Designing a nanobody against the putative N-acetyltransferase YafP

The target is the putative N-acetyltransferase YafP from Lactobacillus brevis KB290: MRLKTYEAKDLFDAYQLFRETVQKVNSHDYSPAQITAWLGPDTPAVQAKWQATLLDHQTYTAWQDDELVGFADMTSTGYLDRLYVSADHQGEGIGRELVTALEQAIPVSQYETAASITARPFFMAQGYQVIKQNTVVRDSVAMANFSMVKKANK

The starting nanobody, numbered sequentially along its chain, is: QVQLVESGGGVVQPGRSLRLSCAASGSTSRIRRMGWYRQAPGKQRELVASISTGNGNTNYADSVKGRFTISRDNSKNTMYLQMNSLKPEDTAVYYCYALVELLYPTPFGGYELYWGQGTQVTVSS

The predicted pose of the binder on its target:
């Protein structure tokens, strides 16, 4: 497994990995209606916004040979926006390596994220603490996530 | 709410140059990144080039590297695409876009993407 900086040509692989992972992994913790609302429509406009934000953020991709197996991005202020690991490669330390690389690349006093029910135990293992449970609404469908923070070591 | 107006498209012979401009107006202080997409007939819209408004980092499609240069004039809120050594396969409608950070982000997005109306570039003998 090798980490690379995101490139614009990675968009299709990253976006498809996001959709597949939410469908196969997050569906264990969310209803079908919640999964549909989370994914949203797969349109050129949605993918263009993904491209723009992934290029604007610090974004790493994880590869096994020529297969994309994970990606994650973080804003310059230390907000971890996205983290997705292939459904076929869960439990292999890919998420930990991605988060570690992002935190090393963006030295801030406090890191933040909004973790899904699925991701909450993972982020706790990375040293994040839950500060608030949220109810978020998308397309009139409510779902839970968790605001989490990690104070950086001095 | 950002408005984008492209200009500089036209018809040129292969090997010639064009310079596209994209003027941004409205709530421009929160623009994070600007860039160009293009769409040829029967093809999907593809990213051509983009530039960060903060650190100036650029990104180019492989098909245009070394021929196209993106730049920005912060004093005029205007982005440019210098297109050199144009080829027939560069024929497309070119769309300017701007990534804008929202004042009131939602859990599903802190950004909005604004588009211009497009300008035609035709490279033919």
């Amino acid at each position: 497994m090798r980490l690379k900086t995101y490139e614009a040509k990675d968009l299709f692989d990253a976006y498809q990995l996001f959709r597949e992972t939410v469908q196969k992994v997050n569906s264990h913790d969310y209803s079908p209606a919640q999964i549909t609302a989370w994914l949203g429509p797969d349109t050129p406009a949605v993918q263009a916004k993904w491209q723009a934000t992934l290029l604007d953020h610090q974004t790493y991709t994880a590869w096994q040979d020529d297969e994309l197996v994970g990606f994650a991005d973080m804003t310059s202020t230390g907000y971890l926006d996205r983290l997705y690991v292939s459904a076929d490669h869960q439990g292999e330390g890919i998420g930990r390596e991605l988060v570690t690389a992002l935190e090393q690349a963006i030295p801030v006093s406090q890191y933040e994220t909004a973790a899904s029910i699925t991701a909450r135990p993972f982020f706790m293992a990375q040293g994040y603490q839950v500060i608030k449970q949220n109810t978020v609404v998308r397309d009139s469908v409510a779902m839970a996530n968790f605001s989490m923070v990690k104070k950086a070591n001095k | 709410q950002v408005q984008l107006v492209e200009s500089g498209g036209g018809v040129v012979q292969p090997g010639r140059s064009l310079r596209l401009s994209c003027a941004a107006s409205g709530s421009t202080s929160r623009i994070r990144r600007m860039g160009w997409y293009r769409q040829a007939p029967g093809k999907q819209r593809e990213l051509v080039a983009s530039i960060s408004t903060g650190n100036g980092n650029t990104n180019y499609a492989d098909s245009v590297k070394g021929r196209f240069t993106i730049s920005r004039d912060n004093s005029k809120n205007t982005m440019y695409l210098q297109m050199n050594s144009l080829k027939p396969e560069d024929t497309a409608v070119y769309y300017c876009y701007a990534l804008v950070e929202l004042l009131y982000p939602t859990p599903f997005g802190g950004y909005e993407l604004y588009w211009g109306q497009g300008t035609q570039v035709t490279v033919s003998s």

Every structure and outcome described here comes from prediction, and none has been measured.

Round 1 makes F108→Y in the nanobody's CDR3 loop, a mutation predicted to be helpful. The phenylalanine rests against target V136, R138 and M143. Tyrosine keeps only R138 of these, but it also meets D139 in a target loop and hydrogen bonds to both its backbone and its side chain. Next door, binder P107 gains contact with target V137. The added hydroxyl probably helps by giving the ring a polar anchor. This design becomes the reference, the one that new mutations are made on and compared with.

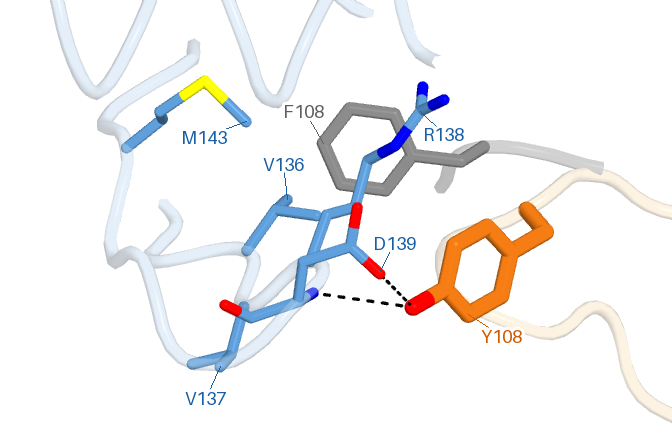
F108→Y beside target V136, V137, R138, D139 and M143, with the old side chain in gray, the new one in orange and target residues in blue. Dashes in these pictures mark polar contacts in a single prediction; only those that persist from model to model count as bonds in the text.

Round 2 tries R32→H in CDR1 and is predicted to be very harmful. The arginine forms a salt bridge with D56 on a target helix, and with histidine the nanobody can no longer be placed confidently on the target. Histidine is shorter and mostly uncharged at neutral pH, so losing that charge pair is a likely cause.

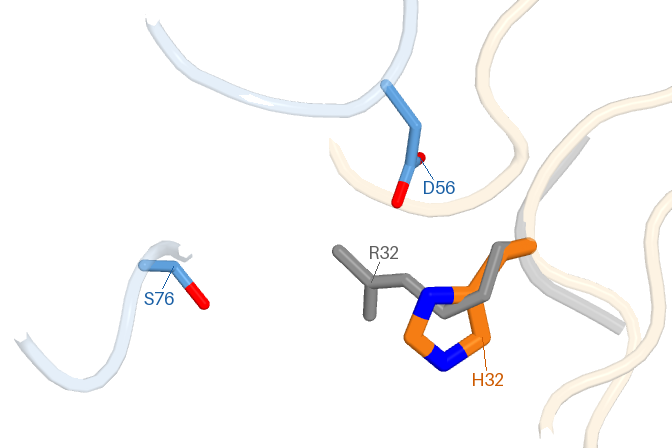
R32→H, shown with target D56 and S76.

In round 3, the CDR3 mutation L113→F is predicted to do substantial harm. Leucine lies against target A48 and K49, whereas the phenylalanine version yields no reliable complex. A broad, rigid ring may be hard to accommodate so close to the helix.

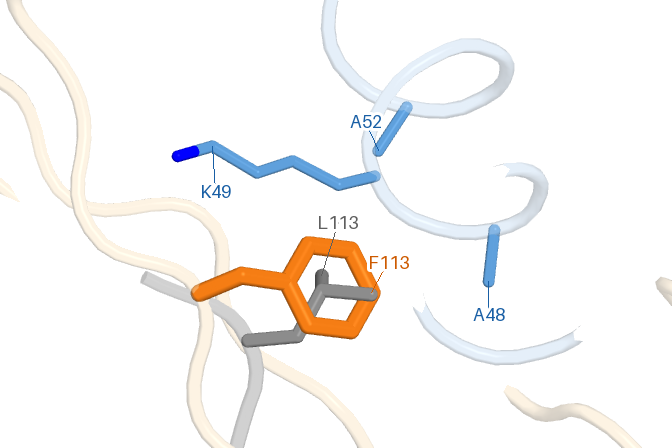
L113→F near target A48, K49 and A52.

Round 4 brings Y111→F, also in CDR3, and the prediction is that it is very harmful. The ring still touches target T53 and H57, and the backbone still hydrogen bonds to target K49. The side-chain hydrogen bond to H57 disappears, however, as does the contact between binder P107 and target V137. Since the two amino acids differ only by a hydroxyl, its bond to H57 looks important.

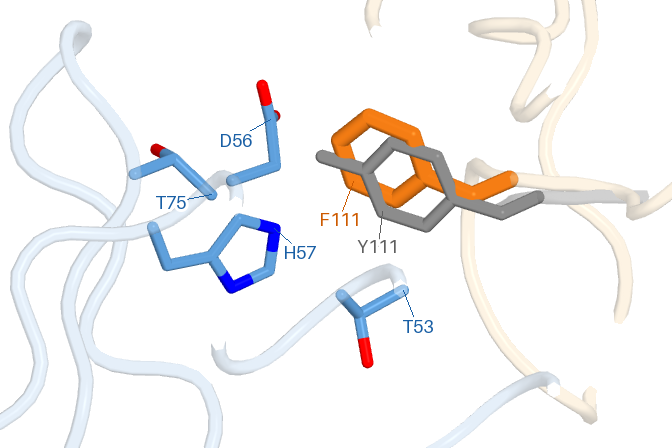
Y111→F among target T53, D56, H57 and T75.

Round 5 tests L113→M, which is predicted to be helpful. Methionine keeps leucine's contacts with target A48 and K49 and also reaches A52, which binder Y97 now touches as well. An unbranched, flexible side chain can plausibly follow the helix surface better than branched leucine or stiff phenylalanine. The reference now carries both Y108 and M113.

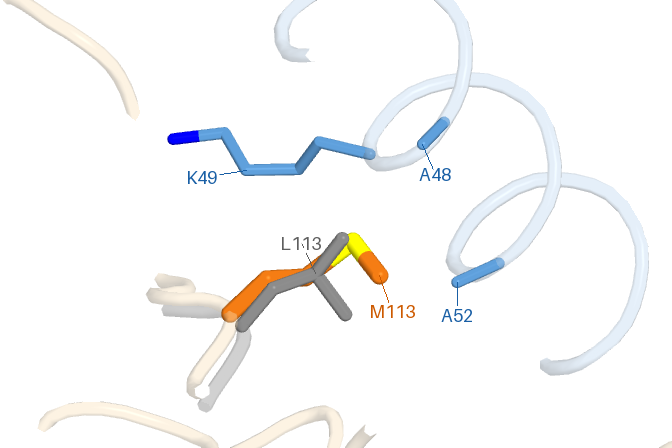
L113→M alongside target A48, K49 and A52.

R33→I, the CDR1 mutation of round 6, is predicted to be strongly harmful. Arginine leans on target L55 and hydrogen bonds to its backbone. Isoleucine touches target A52, L55 and D56 but makes no such bond, and binder Y97 loses hold of A52. A branched, nonpolar group may sit awkwardly beside the charged D56, though that is only a guess. Touching more of the target does not in itself improve a design.

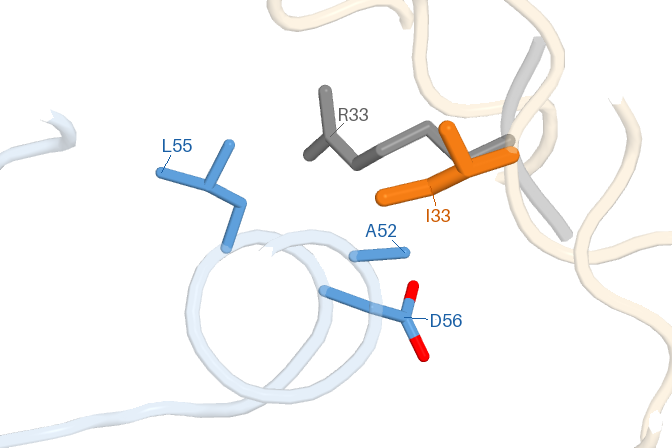
R33→I with target A52, L55 and D56.

Round 7 makes L99→N in CDR3, with a very harmful predicted effect. Leucine covers target A52, T53 and D56, and the asparagine variant has no trustworthy placement. The two side chains are similar in size, which suggests that this patch of helix favors a nonpolar partner. Burying an amide is costly unless it finds hydrogen bonds.

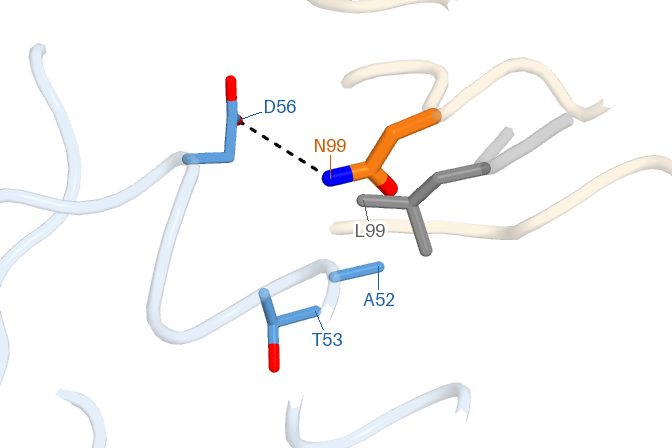
L99→N next to target A52, T53 and D56.

At the same position, round 8 tries L99→Y, and this too is predicted to be very harmful. Leucine's fit against the helix again gives way to an uncertain complex, leaving no new contacts to interpret. Tyrosine may simply be too large. Taken with asparagine, it suggests that both size and nonpolar character matter here.

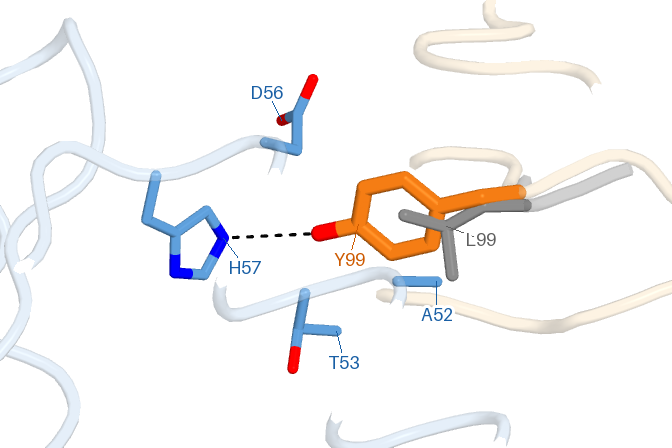
L99→Y with target A52, T53, D56 and H57.

Round 9 introduces R33→K, predicted to be severely harmful. Arginine's hold on target L55 is replaced by a complex that cannot be modelled with confidence. Lysine preserves the positive charge but has a different reach and hydrogen bonding geometry, so charge alone does not seem to decide what works here.

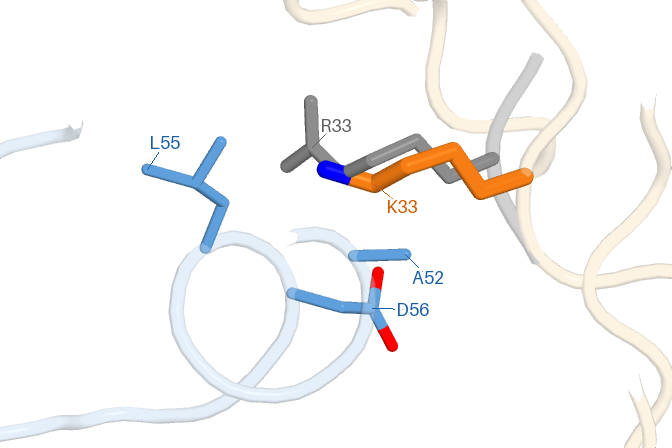
R33→K close to target A52, L55 and D56.

Round 10 moves to CDR2, where N59→W is predicted to be very harmful. Asparagine sits against target L55, while tryptophan touches A8 instead, on another helical stretch of the target. The large ring may not fit the space beside L55, and its new contact apparently does not compensate.

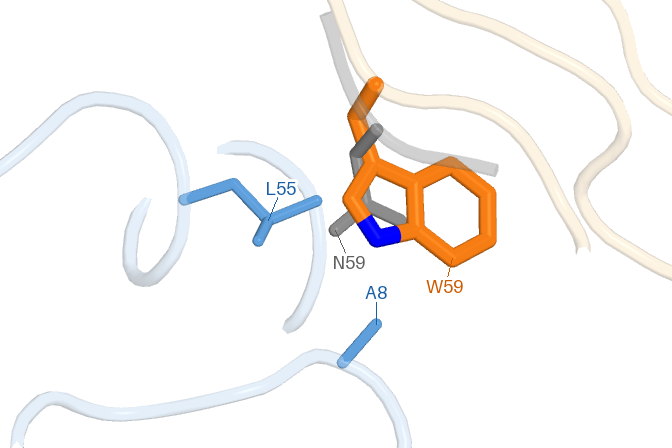
N59→W, shown with target A8 and L55.

Round 11 repeats Y111→F, now on the reference containing M113, and again the predicted harm is large. As before, the packing on target T53 and H57 and the backbone bond to K49 survive, while the hydrogen bond to H57 is lost. This time binder Y108 also stops packing against target D139. The secondary loss differs between the two attempts, which makes the missing H57 bond the likelier common cause.

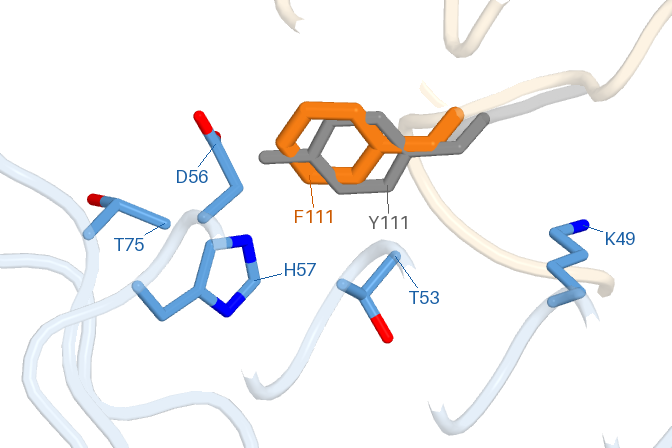
Y111→F surrounded by target K49, T53, D56, H57 and T75.

In round 12 the mutation is Y111→S, and it is predicted to be very harmful. Only the backbone hydrogen bond to target K49 remains at this position. The contacts with T53 and H57 are gone, and binder Y108 again loses its packing on target D139. Serine has a hydroxyl, but presumably it takes tyrosine's ring to carry that group as far as H57.

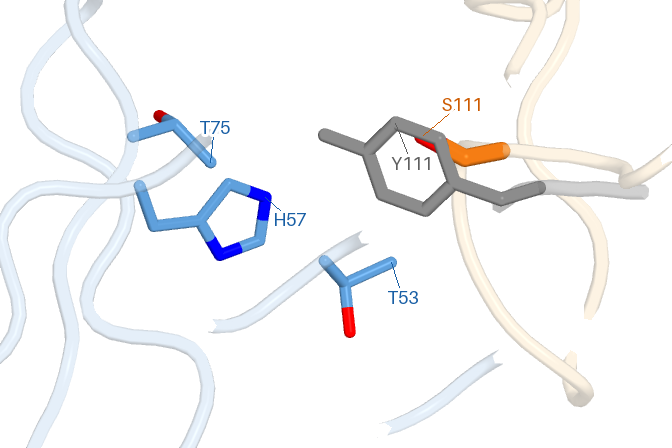
Y111→S near target T53, H57 and T75.

Round 13 tries R33→S, which is predicted to be harmless, leaving the design about level with the reference. Serine makes no lasting contact with the target, so the bond and packing with L55 vanish, and binder Y97 comes away from target A52. Those losses therefore cannot by themselves explain the earlier results at position 33. Isoleucine and lysine may introduce a problem that little serine avoids, but the contacts do not identify it. The reference keeps R33.

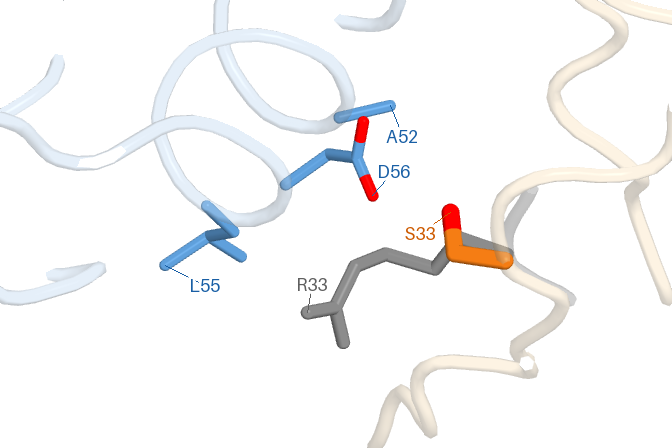
R33→S with target A52, L55 and D56.

With Y108→F, round 14 reverses the first mutation, and this is predicted to be harmful. Phenylalanine settles against target V136 and R138, giving up the hydrogen bonds to D139, and binder P107 loses target V137. This mirrors round 1 and supports the idea that the hydroxyl anchors this part of CDR3. Y108 stays.

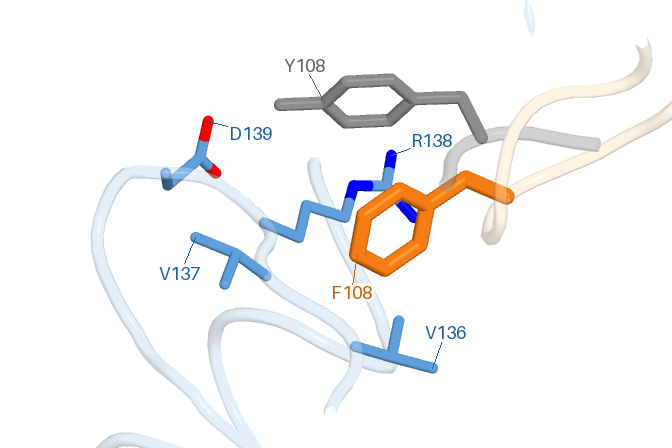
Y108→F beside target V136, V137, R138 and D139.

For round 15, the prediction is that N59→K is strongly harmful. Lysine touches target L55 just as asparagine does, so the contacts do not explain the result. Lysine and tryptophan are both larger than asparagine, which may point to limited room at this position.

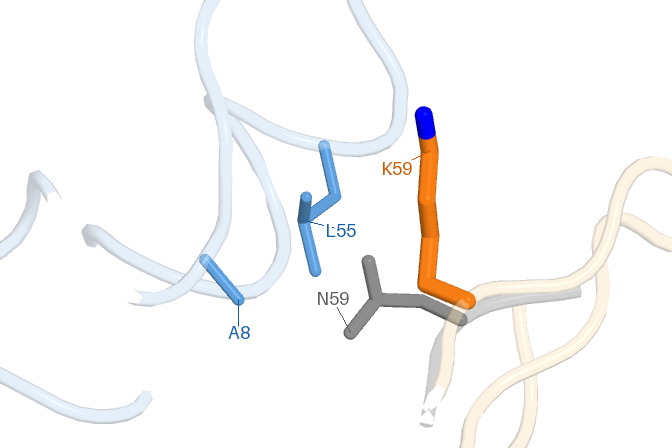
N59→K near target A8 and L55.

Round 16 makes Y97→L at the start of CDR3, a change predicted to be very harmful. Tyrosine touches target A52, and with leucine no dependable binding arrangement emerges. The A52 contact went missing at no evident cost in round 13, so the tyrosine may matter for another reason, perhaps by supporting the shape of the loop.

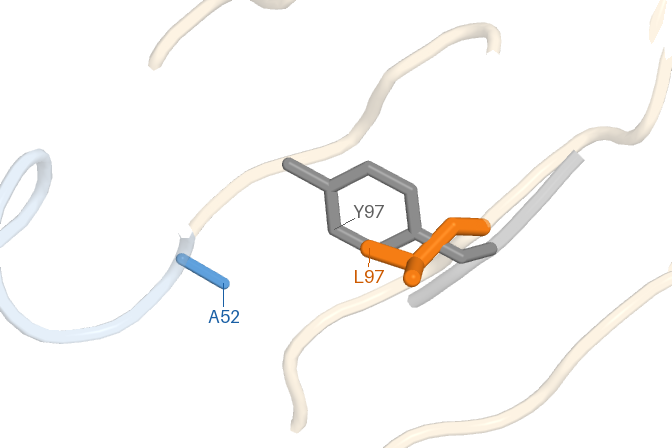
Y97→L, shown with target A52.

In round 17, T28→V in CDR1 is predicted to be harmless, with essentially no change. Neither side chain keeps in contact with the target, and the two have nearly the same shape, so exchanging a hydroxyl for a methyl probably disturbs little. The mutation is not carried forward.

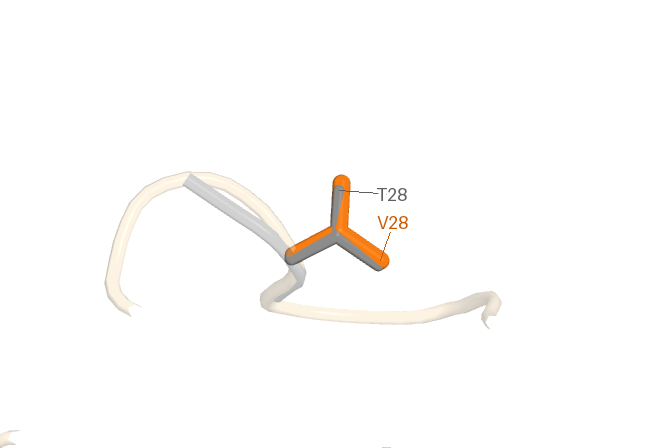
T28→V, with no target residue near enough to be drawn.

Round 18 tests P107→Y in CDR3, and it is predicted to be harmful. Proline lies along V136, V137 and R138 on a target strand. Tyrosine keeps V136 and R138 but trades V137 for M143, and the neighboring binder Y108 no longer packs against target D139. Proline restricts the backbone, which may help hold both binder residues in place. The reference is unchanged.

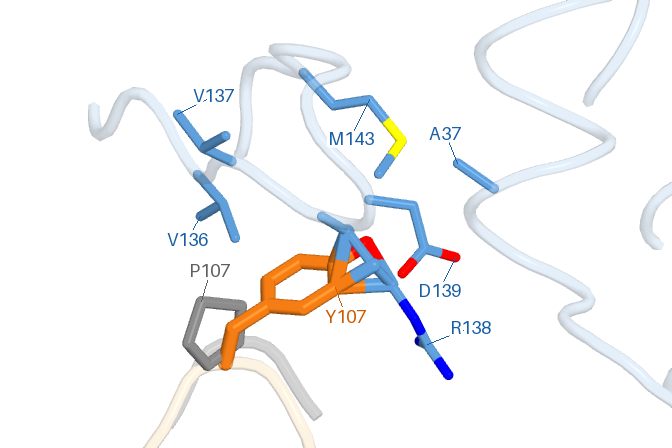
P107→Y among target V136, V137, R138, D139 and M143.

The best design overall is the one from round 5, F108→Y/L113→M. It is predicted to be far better than the starting nanobody, and its interface is modelled with confidence. Its sequence is: QVQLVESGGGVVQPGRSLRLSCAASGSTSRIRRMGWYRQAPGKQRELVASISTGNGNTNYADSVKGRFTISRDNSKNTMYLQMNSLKPEDTAVYYCYALVELLYPTPYGGYEMYWGQGTQVTVSS

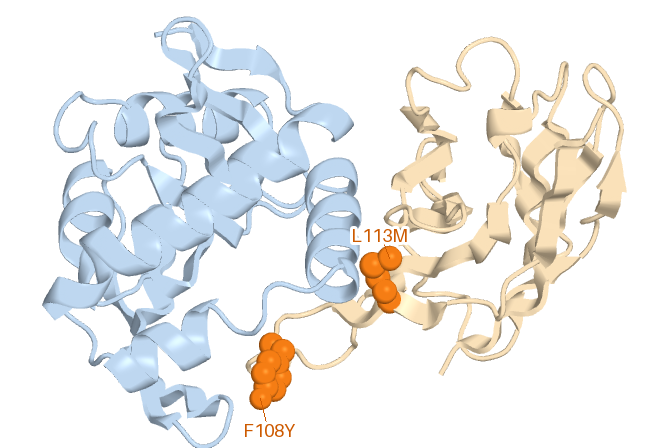
The whole final complex, with the target in pale blue, the nanobody in pale orange and the side chains of F108→Y/L113→M as orange spheres.

The predictions favor a binder that holds two parts of YafP, the first being the helix from A48 to D56 and the adjoining H57. Here they prefer binder R32 for its salt bridge to target D56, a medium nonpolar leucine at 99, and flexible methionine at 113 across target A48, K49 and A52. Binder position 111 calls for tyrosine, with both its ring and its hydroxyl meeting target H57. Binder Y97 and the compact N59 are worth keeping. Framework Y37 and W115 touch target A48, and framework L47 touches target Q51, though none of the three is varied in these rounds.

The second part is the target's strand and loop from V136 to D139. There the predictions favor proline at binder position 107 and tyrosine at 108, where it can hydrogen bond to target D139.

On the binder, they argue against removing the hydroxyl at 108 or 111, putting large rings at 59, 99, 107 or 113, and using histidine at 32, lysine at 59, leucine at 97 or asparagine at 99. Position 28 tolerates valine, while position 33 accepts arginine or serine but neither isoleucine nor the seemingly conservative lysine.